Nanobody variants against a bacterial DUF5615 domain-containing protein

The nanobody covers a patch of a bacterial DUF5615 domain-containing protein where a helical face, a loop and a strand meet, mixing charged and hydrophobic side chains. All structures and binding outcomes here come from computation, not experiment.

Target sequence: MNLLIDNALSPRVAAGLRAAGHDAVHVLDYGMHAATDEAVFERAALESRVVVSADTDFGTLLALREATAPSVILFRAASLRRADDQVALILRALPSIEADLRRGAIVILERHRLRLRDLPIARQREEDA

Starting nanobody: EVQLVESGGGVVQPGRSLRLSCAASGFTISNYDMHWVRQAPGKGLEWIGNISIDGTTEYNPSLKSLVTISRDDSTNTLYLQMNSLRAEDTAIYYCARASYYRDDQPVYDYWGKGTLVTVSS

This is the structural model for those sequences.
Amino acid sequence: MNLLIDNALSPRVAAGLRAAGHDAVHVLDYGMHAATDEAVFERAALESRVVVSADTDFGTLLALREATAPSVILFRAASLRRADDQVALILRALPSIEADLRRGAIVILERHRLRLRDLPIARQREEDA
Amino acid sequence: EVQLVESGGGVVQPGRSLRLSCAASGFTISNYDMHWVRQAPGKGLEWIGNISIDGTTEYNPSLKSLVTISRDDSTNTLYLQMNSLRAEDTAIYYCARASYYRDDQPVYDYWGKGTLVTVSS
């Protein structure tokens, strides 16, 4: 899986995912630690990477843009602060959700629950004439 | 290798209580959200409730006063306590493991075979 780890998370998350065989980079690797969420989004879409963050603004951007990419994994639990725990949770979850992430999804990792919504999350479909 | 085996079903009189068990093997039950779901004859699946990884429970509002979900981590077993049973509680009762939630609906990767509860006078 190709991933871009946002500055809300430690570079150790990217390192842990790389050790498990994934193509994970941290925004620091690109010099983007102070970049806007929009810039991170666009880089991830360009490189076909899943954004991994704890910043809920990425969900808002997906909804406002009615975007189908990039897919996003969001941590939404204060108790999930250790990089090792975050890596372990992602690795345990990926086999079940990898196909959804490739098609376009937002995945929310809560204290004790994994939630997924297909992208786009705010799109209205045009009716055929 | 993952298995879920329900037991404790049978014929009971209205107003009685019954406890169902779900023995899990091949995984640690406290690492997943575990759910109870039932299917009455000729009806669709009805969600009963769940117990989350941290032990927090959530119930179908229509059943909340009648059911209690618990788990015993030392025996790797999930329980459903049902009280004040009614004829409409006649159903096959399933335990299921949720791998994740899609649009607020659990996606179950493993189910038990079910245990039949018949409430009959």
């Amino acid at each position: 899986m190709n991933l871009l780890i946002d500055n809300a998370l430690s570079p150790r998350v990217a390192a842990g995912l790389r050790a498990a065989g994934h193509d994970a980079v941290h925004v620091l690797d690109y010099g983007m630690h102070a970049a806007t969420d929009e810039a991170v989004f666009e880089r991830a879409a360009l490189e076909s990477r899943v954004v991994v963050s704890a910043d809920t603004d990425f969900g808002t951007l997906l909804a406002l843009r009615e975007a189908t990419a990039p897919s996003v994994i969001l941590f939404r639990a204060a108790s999930l602060r250790r990089a090792d725990d975050q890596v372990a949770l992602i690795l345990r979850a990926l086999p079940s959700i990898e196909a959804d992430l490739r098609r376009g999804a937002i995945v929310i990792l809560e204290r004790h629950r994994l939630r997924l919504r297909d992208l786009p999350i705010a799109r209205q479909r045009e009716e055929d004439a | 290798e993952v298995q879920l085996v329900e037991s404790g079903g049978g014929v009971v009189q209205p107003g009685r209580s019954l406890r169902l068990s779900c023995a899990a093997s091949g995984f640690t039950i406290s690492n997943y959200d575990m759910h109870w779901v039932r299917q009455a004859p000729g009806k669709g699946l009805e969600w009963i409730g769940n117990i989350s990884i941290d032990g927090t429970t959530e119930y179908n509002p229509s059943l909340k006063s009648l059911v209690t979900i618990s788990r015993d981590d030392s025996t790797n077993t999930l329980y459903l306590q049902m009280n004040s049973l009614r004829a409409e509680d006649t159903a096959i009762y399933y335990c299921a493991r949720a791998s994740y939630y899609r649009d607020d609906q659990p996606v179950y990767d493993y189910w038990g075979k079910g245990t039949l509860v018949t409430v009959s006078s």

Numbering is sequential along each chain, not by an antibody scheme. Mutated residues always belong to the binder, and each design builds on the running best.

1. What does tryptophan in place of Tyr100 do? This CDR3 tyrosine lies against target Ser96, Ile97, Leu114 and Leu116 and hydrogen-bonds to target Asp100. Result: Predicted binding is essentially unchanged, and the start remains the running best. Tryptophan keeps the hydrophobic contacts but not those with Ser96 or Asp100; a new backbone bond from binder Ser99 to target Leu114 may compensate.

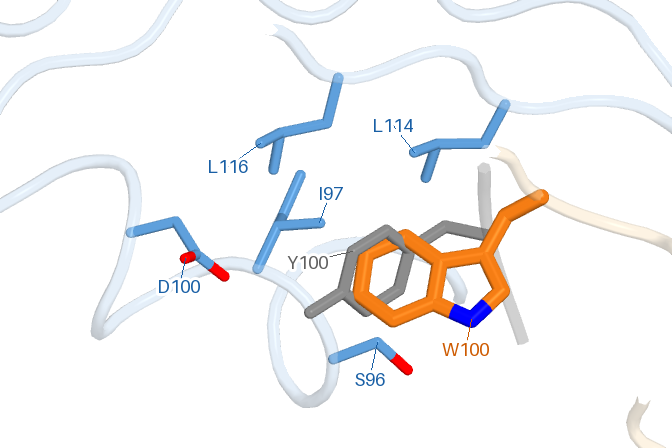
Tryptophan (orange) in place of Tyr100 (gray), with target Ile97, Asp100, Leu114 and Leu116 in blue. Only one of the repeated predictions is pictured each time, with dashes for its possible hydrogen bonds; the text follows the consensus of the predictions, so the two can differ.

2. How about tyrosines in place of Ser52 and Asp54, with tryptophan in place of Tyr101? The CDR2 pair touch target Arg113 and His112 respectively, while Tyr101 pairs with the target strand. Result: The combination is predicted to impair binding and is dropped. No reliable pose emerges, possibly because the larger rings crowd the interface.

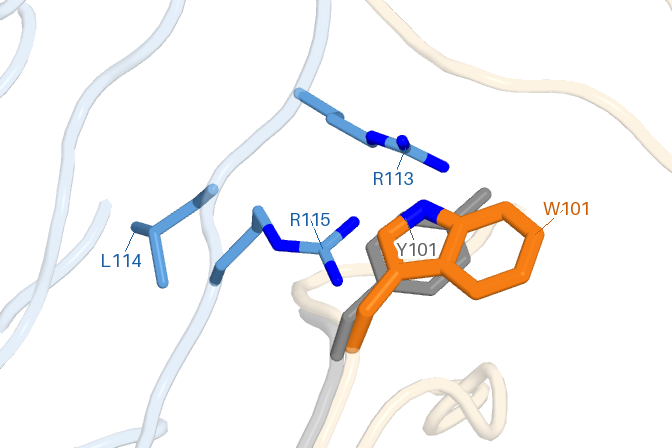
Tryptophan in place of Tyr101, with target Arg113, Leu114 and Arg115.

3. What about phenylalanine in place of Ile53, which rests on target His112? Result: This mutation is predicted to improve binding and joins the running best. The ring reaches target Arg113 as well as His112, and its broader surface may outweigh a lost salt bridge from binder Asp33.

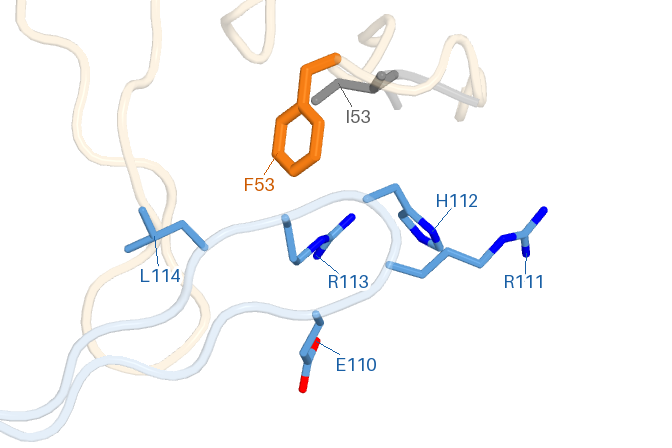
Phenylalanine in place of Ile53, beside target His112 and Arg113.

4. What follows from tyrosine in place of Asp54, isoleucine in place of Thr56 and lysine in place of Ser99? Asp54 forms a salt bridge with target Arg111, both it and Thr56 touch target His112, and Ser99 hydrogen-bonds to target Ser96. Result: Binding is predicted to improve, so all three carry forward. Tyr54 spreads over target Leu89 and the loop from Glu110 to Arg113, Ile56 stays on His112, and Lys99 pairs with target Asp100. Either the wider packing or the charge pairing could be responsible.

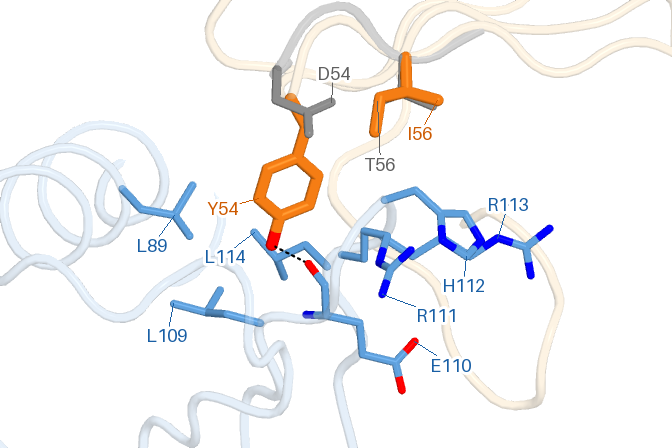
Tyrosine in place of Asp54 and isoleucine in place of Thr56 near target Glu110 to Arg113, with the old binder laid onto the new pose.

5. What about glutamines in place of Phe53 and Tyr101, with phenylalanine in place of Arg102? Phe53 now contacts target Leu89, Arg92, Ala93 and Leu114, Tyr101 lines the strand, and Arg102 pairs with target Asp118. Result: These mutations are predicted to impair binding severely and are discarded. The pose is uncertain, but losing two rings and a charge plausibly removes several anchors.

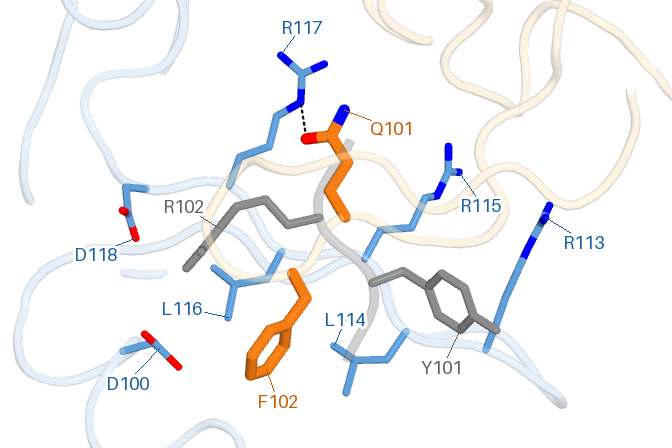
Glutamine in place of Tyr101 and phenylalanine in place of Arg102, with target Asp100 and Arg113 to Asp118.

6. How does threonine in place of Tyr32 fare? This CDR1 ring leans on target Ser96. Result: It is predicted to impair binding, so tyrosine stays. Threonine, probably too short, makes no lasting target contact, and binder Phe53 loses touch with target Leu114.

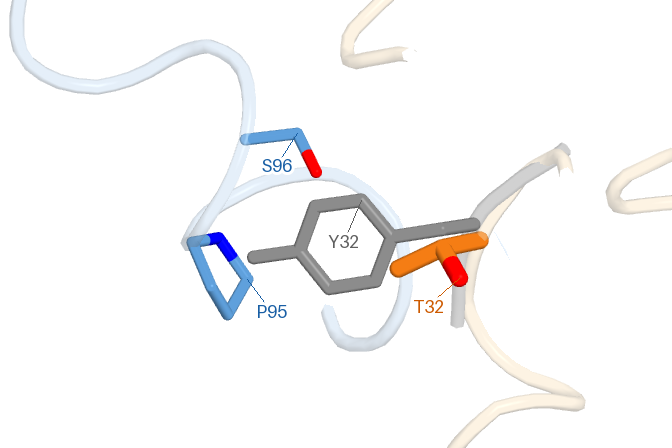
Threonine in place of Tyr32, near target Pro95 and Ser96.

7. What happens with aspartate in place of Tyr54 and phenylalanine in place of Tyr101? Tyr54 covers target Leu89 and the loop; Tyr101 touches target Arg113 and Arg115 and makes backbone hydrogen bonds with Leu114 and Leu116. Result: The pair is predicted to improve binding, giving a new running best. Asp54 hydrogen-bonds to target His112, and Phe101 keeps the backbone bonds and the Arg113 contact. Binder Phe53 gains contacts with target His112 and Arg113, perhaps using the vacated space, though neither mutation can be credited alone.

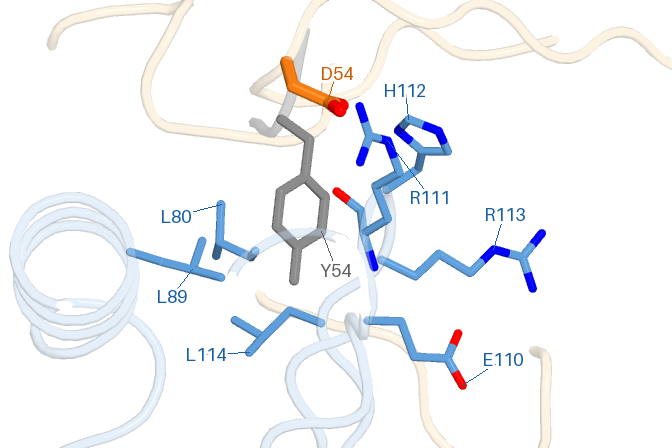
Aspartate in place of Tyr54, with target Leu89 and Glu110 to Leu114.

8. What about tryptophan in place of Ser52, which sits against target His112? Result: The mutation is predicted to impair binding sharply, and serine is kept. Tryptophan touches target His112 and Arg113 while binder Phe53 loses Arg113, suggesting that the bulky ring displaces its neighbor.

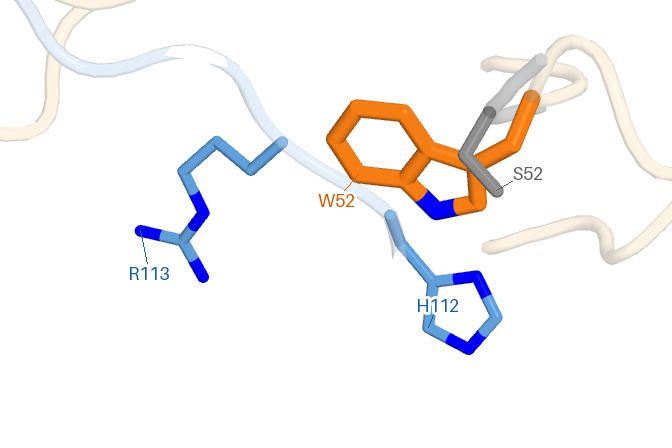
Tryptophan in place of Ser52, beside target His112 and Arg113.

9. What comes of asparagine in place of Arg102, the salt-bridge partner of target Asp118? Result: Asparagine is predicted to impair binding greatly and is not retained. The binder cannot be placed reliably; a short, neutral side chain presumably cannot replace the charge pairing.

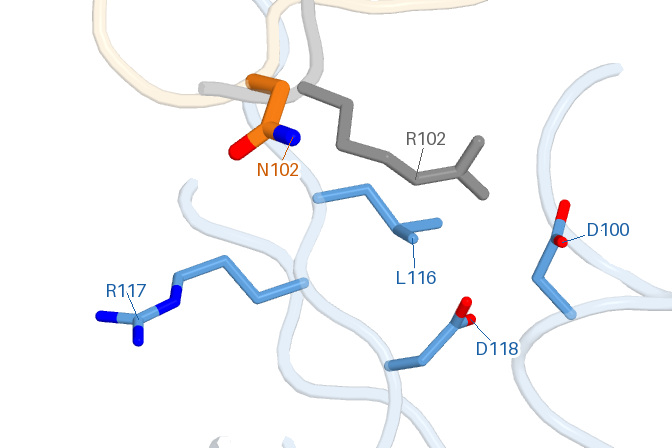
Asparagine in place of Arg102, with target Asp100, Leu116 and Asp118.

10. How about valine in place of Phe53, serine in place of Lys99 and glycine in place of Asp104? Phe53 contacts target Leu89, Arg92, His112 and Arg113, Lys99 touches target Ser96, and Asp104 pairs with target Arg115. Result: Together they are predicted to impair binding heavily, and the running best stands. No dependable pose is found, perhaps because packing and charge are stripped away at once.

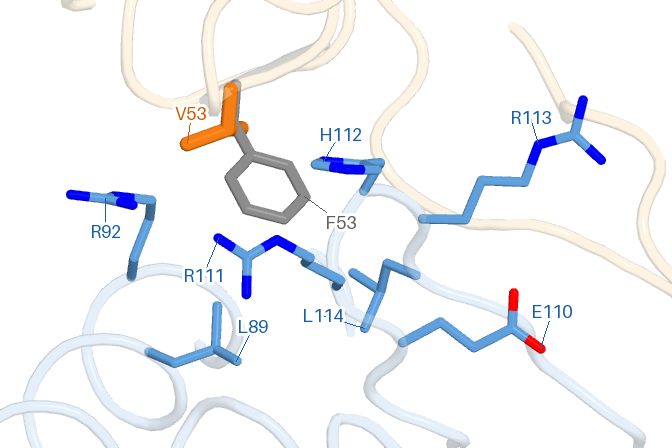
Valine in place of Phe53 near target Leu89, Arg92 and His112, with the variant laid onto the earlier pose.

11. What does threonine in place of Ile56 do? The isoleucine rests on target His112. Result: Restoring the starting residue is predicted to improve binding, and this becomes the running best. Threonine touches the same histidine, so the contacts do not explain the gain.

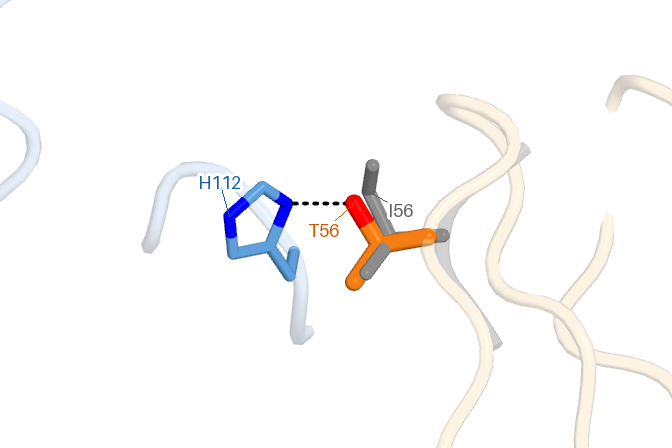
Threonine in place of Ile56, beside target His112.

12. What about leucine in place of Arg102, which now bridges target Asp100 and Asp118? Result: Arginine stays, as leucine is predicted to impair binding. It settles against target Leu116, apparently a poor exchange for the salt bridges.

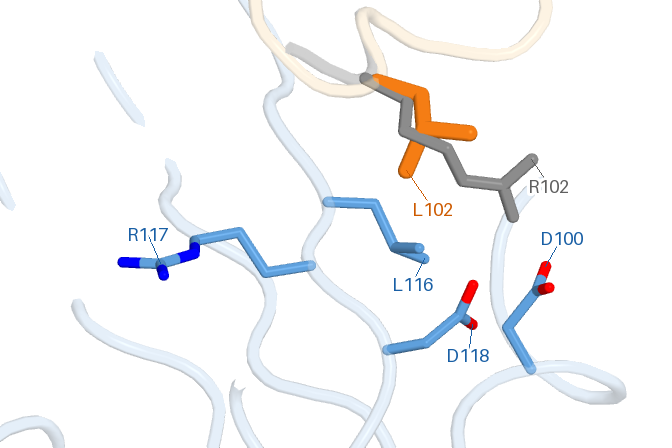
Leucine in place of Arg102, with target Asp100, Leu116 and Asp118.

13. How does valine in place of Phe53 fare alone? The ring spans target Leu89, Arg92 and Arg111 to Arg113. Result: Valine is predicted to impair binding and is set aside. It reaches only Arg92, and is probably too small to link helix and loop.

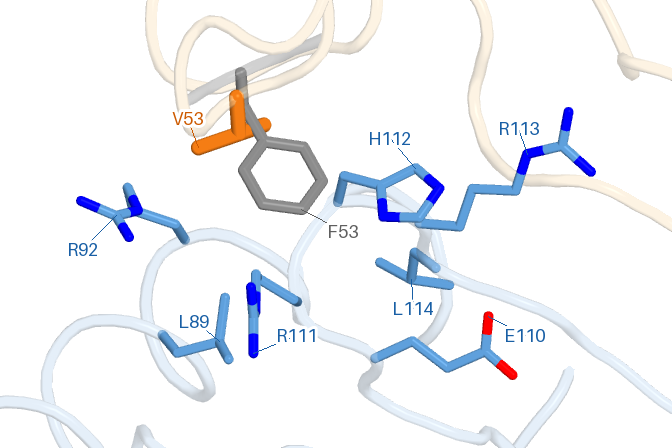
Valine in place of Phe53, with target Leu89, Arg92 and Arg111 to Arg113.

14. What follows from tyrosines in place of Lys99 and Arg102, with tryptophan in place of Tyr100? All three old side chains bond to target Asp100, among other contacts. Result: The set is predicted to impair binding strongly and is dropped. Its pose is unresolved. Since tryptophan alone was tolerated earlier, the lost positive charges or the combined bulk are likelier causes.

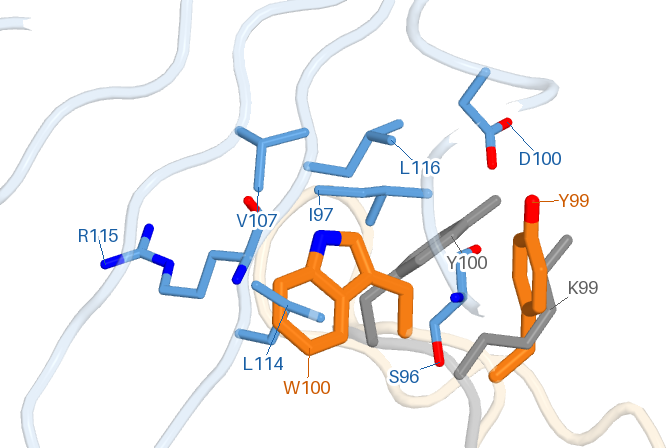
Tyrosine in place of Lys99 and tryptophan in place of Tyr100 near target Ser96, Ile97 and Asp100, with the variant laid onto the earlier pose.

15. What about phenylalanine in place of Tyr100, isoleucine in place of Phe101 and glutamate in place of Asp104? Their target partners include Asp100, Arg113 and Arg115, respectively. Result: Though conservative, these mutations are predicted to impair binding greatly and are not kept. Most contacts survive and Ile101 adds target Arg115, but the hydrogen bond to Asp100 disappears and binder Phe53 loses target Arg111. These shifts hardly explain so large a drop.

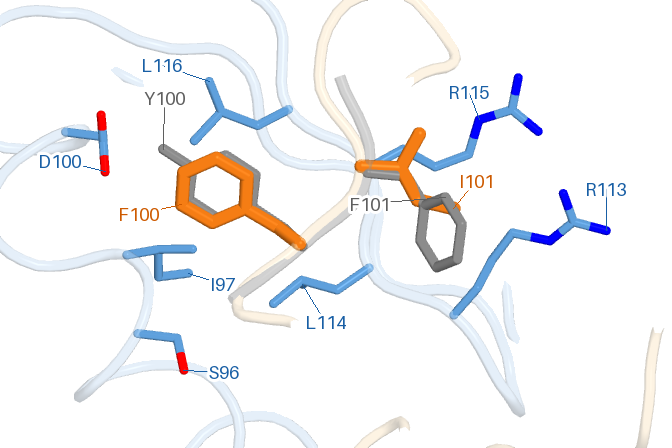
Phenylalanine in place of Tyr100 and isoleucine in place of Phe101, with target Ile97, Asp100 and Arg113 to Leu116.

Design 11 is the best overall, with a confidently modelled interface and far better predicted binding than the start. It differs from the start only by Phe53, Lys99 and Phe101.

Final nanobody: EVQLVESGGGVVQPGRSLRLSCAASGFTISNYDMHWVRQAPGKGLEWIGNISFDGTTEYNPSLKSLVTISRDDSTNTLYLQMNSLRAEDTAIYYCARAKYFRDDQPVYDYWGKGTLVTVSS

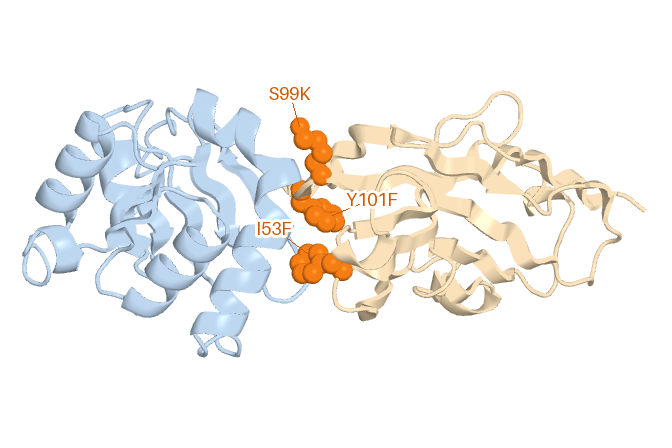
The final complex, with the target pale blue, the binder pale orange and side chains that differ from the start as orange spheres.

What does this target want from a binder? In CDR2, the predictions favor an aromatic ring at position 53, spanning the target's helix and loop, with small polar residues at 52, 54 and 56 around target His112. In CDR3, they favor long, positive side chains at 99 and 102 facing the target's Asp100 and Asp118, and aspartate at 104 opposite target Arg115. An aromatic at binder position 100 covers target Ile97, Leu114 and Leu116, while binder Phe101 pairs its backbone with the target strand.

The predictions argue against a bulky ring at binder position 52, against shrinking the rings at 32 or 53, and against neutral replacements for Arg102.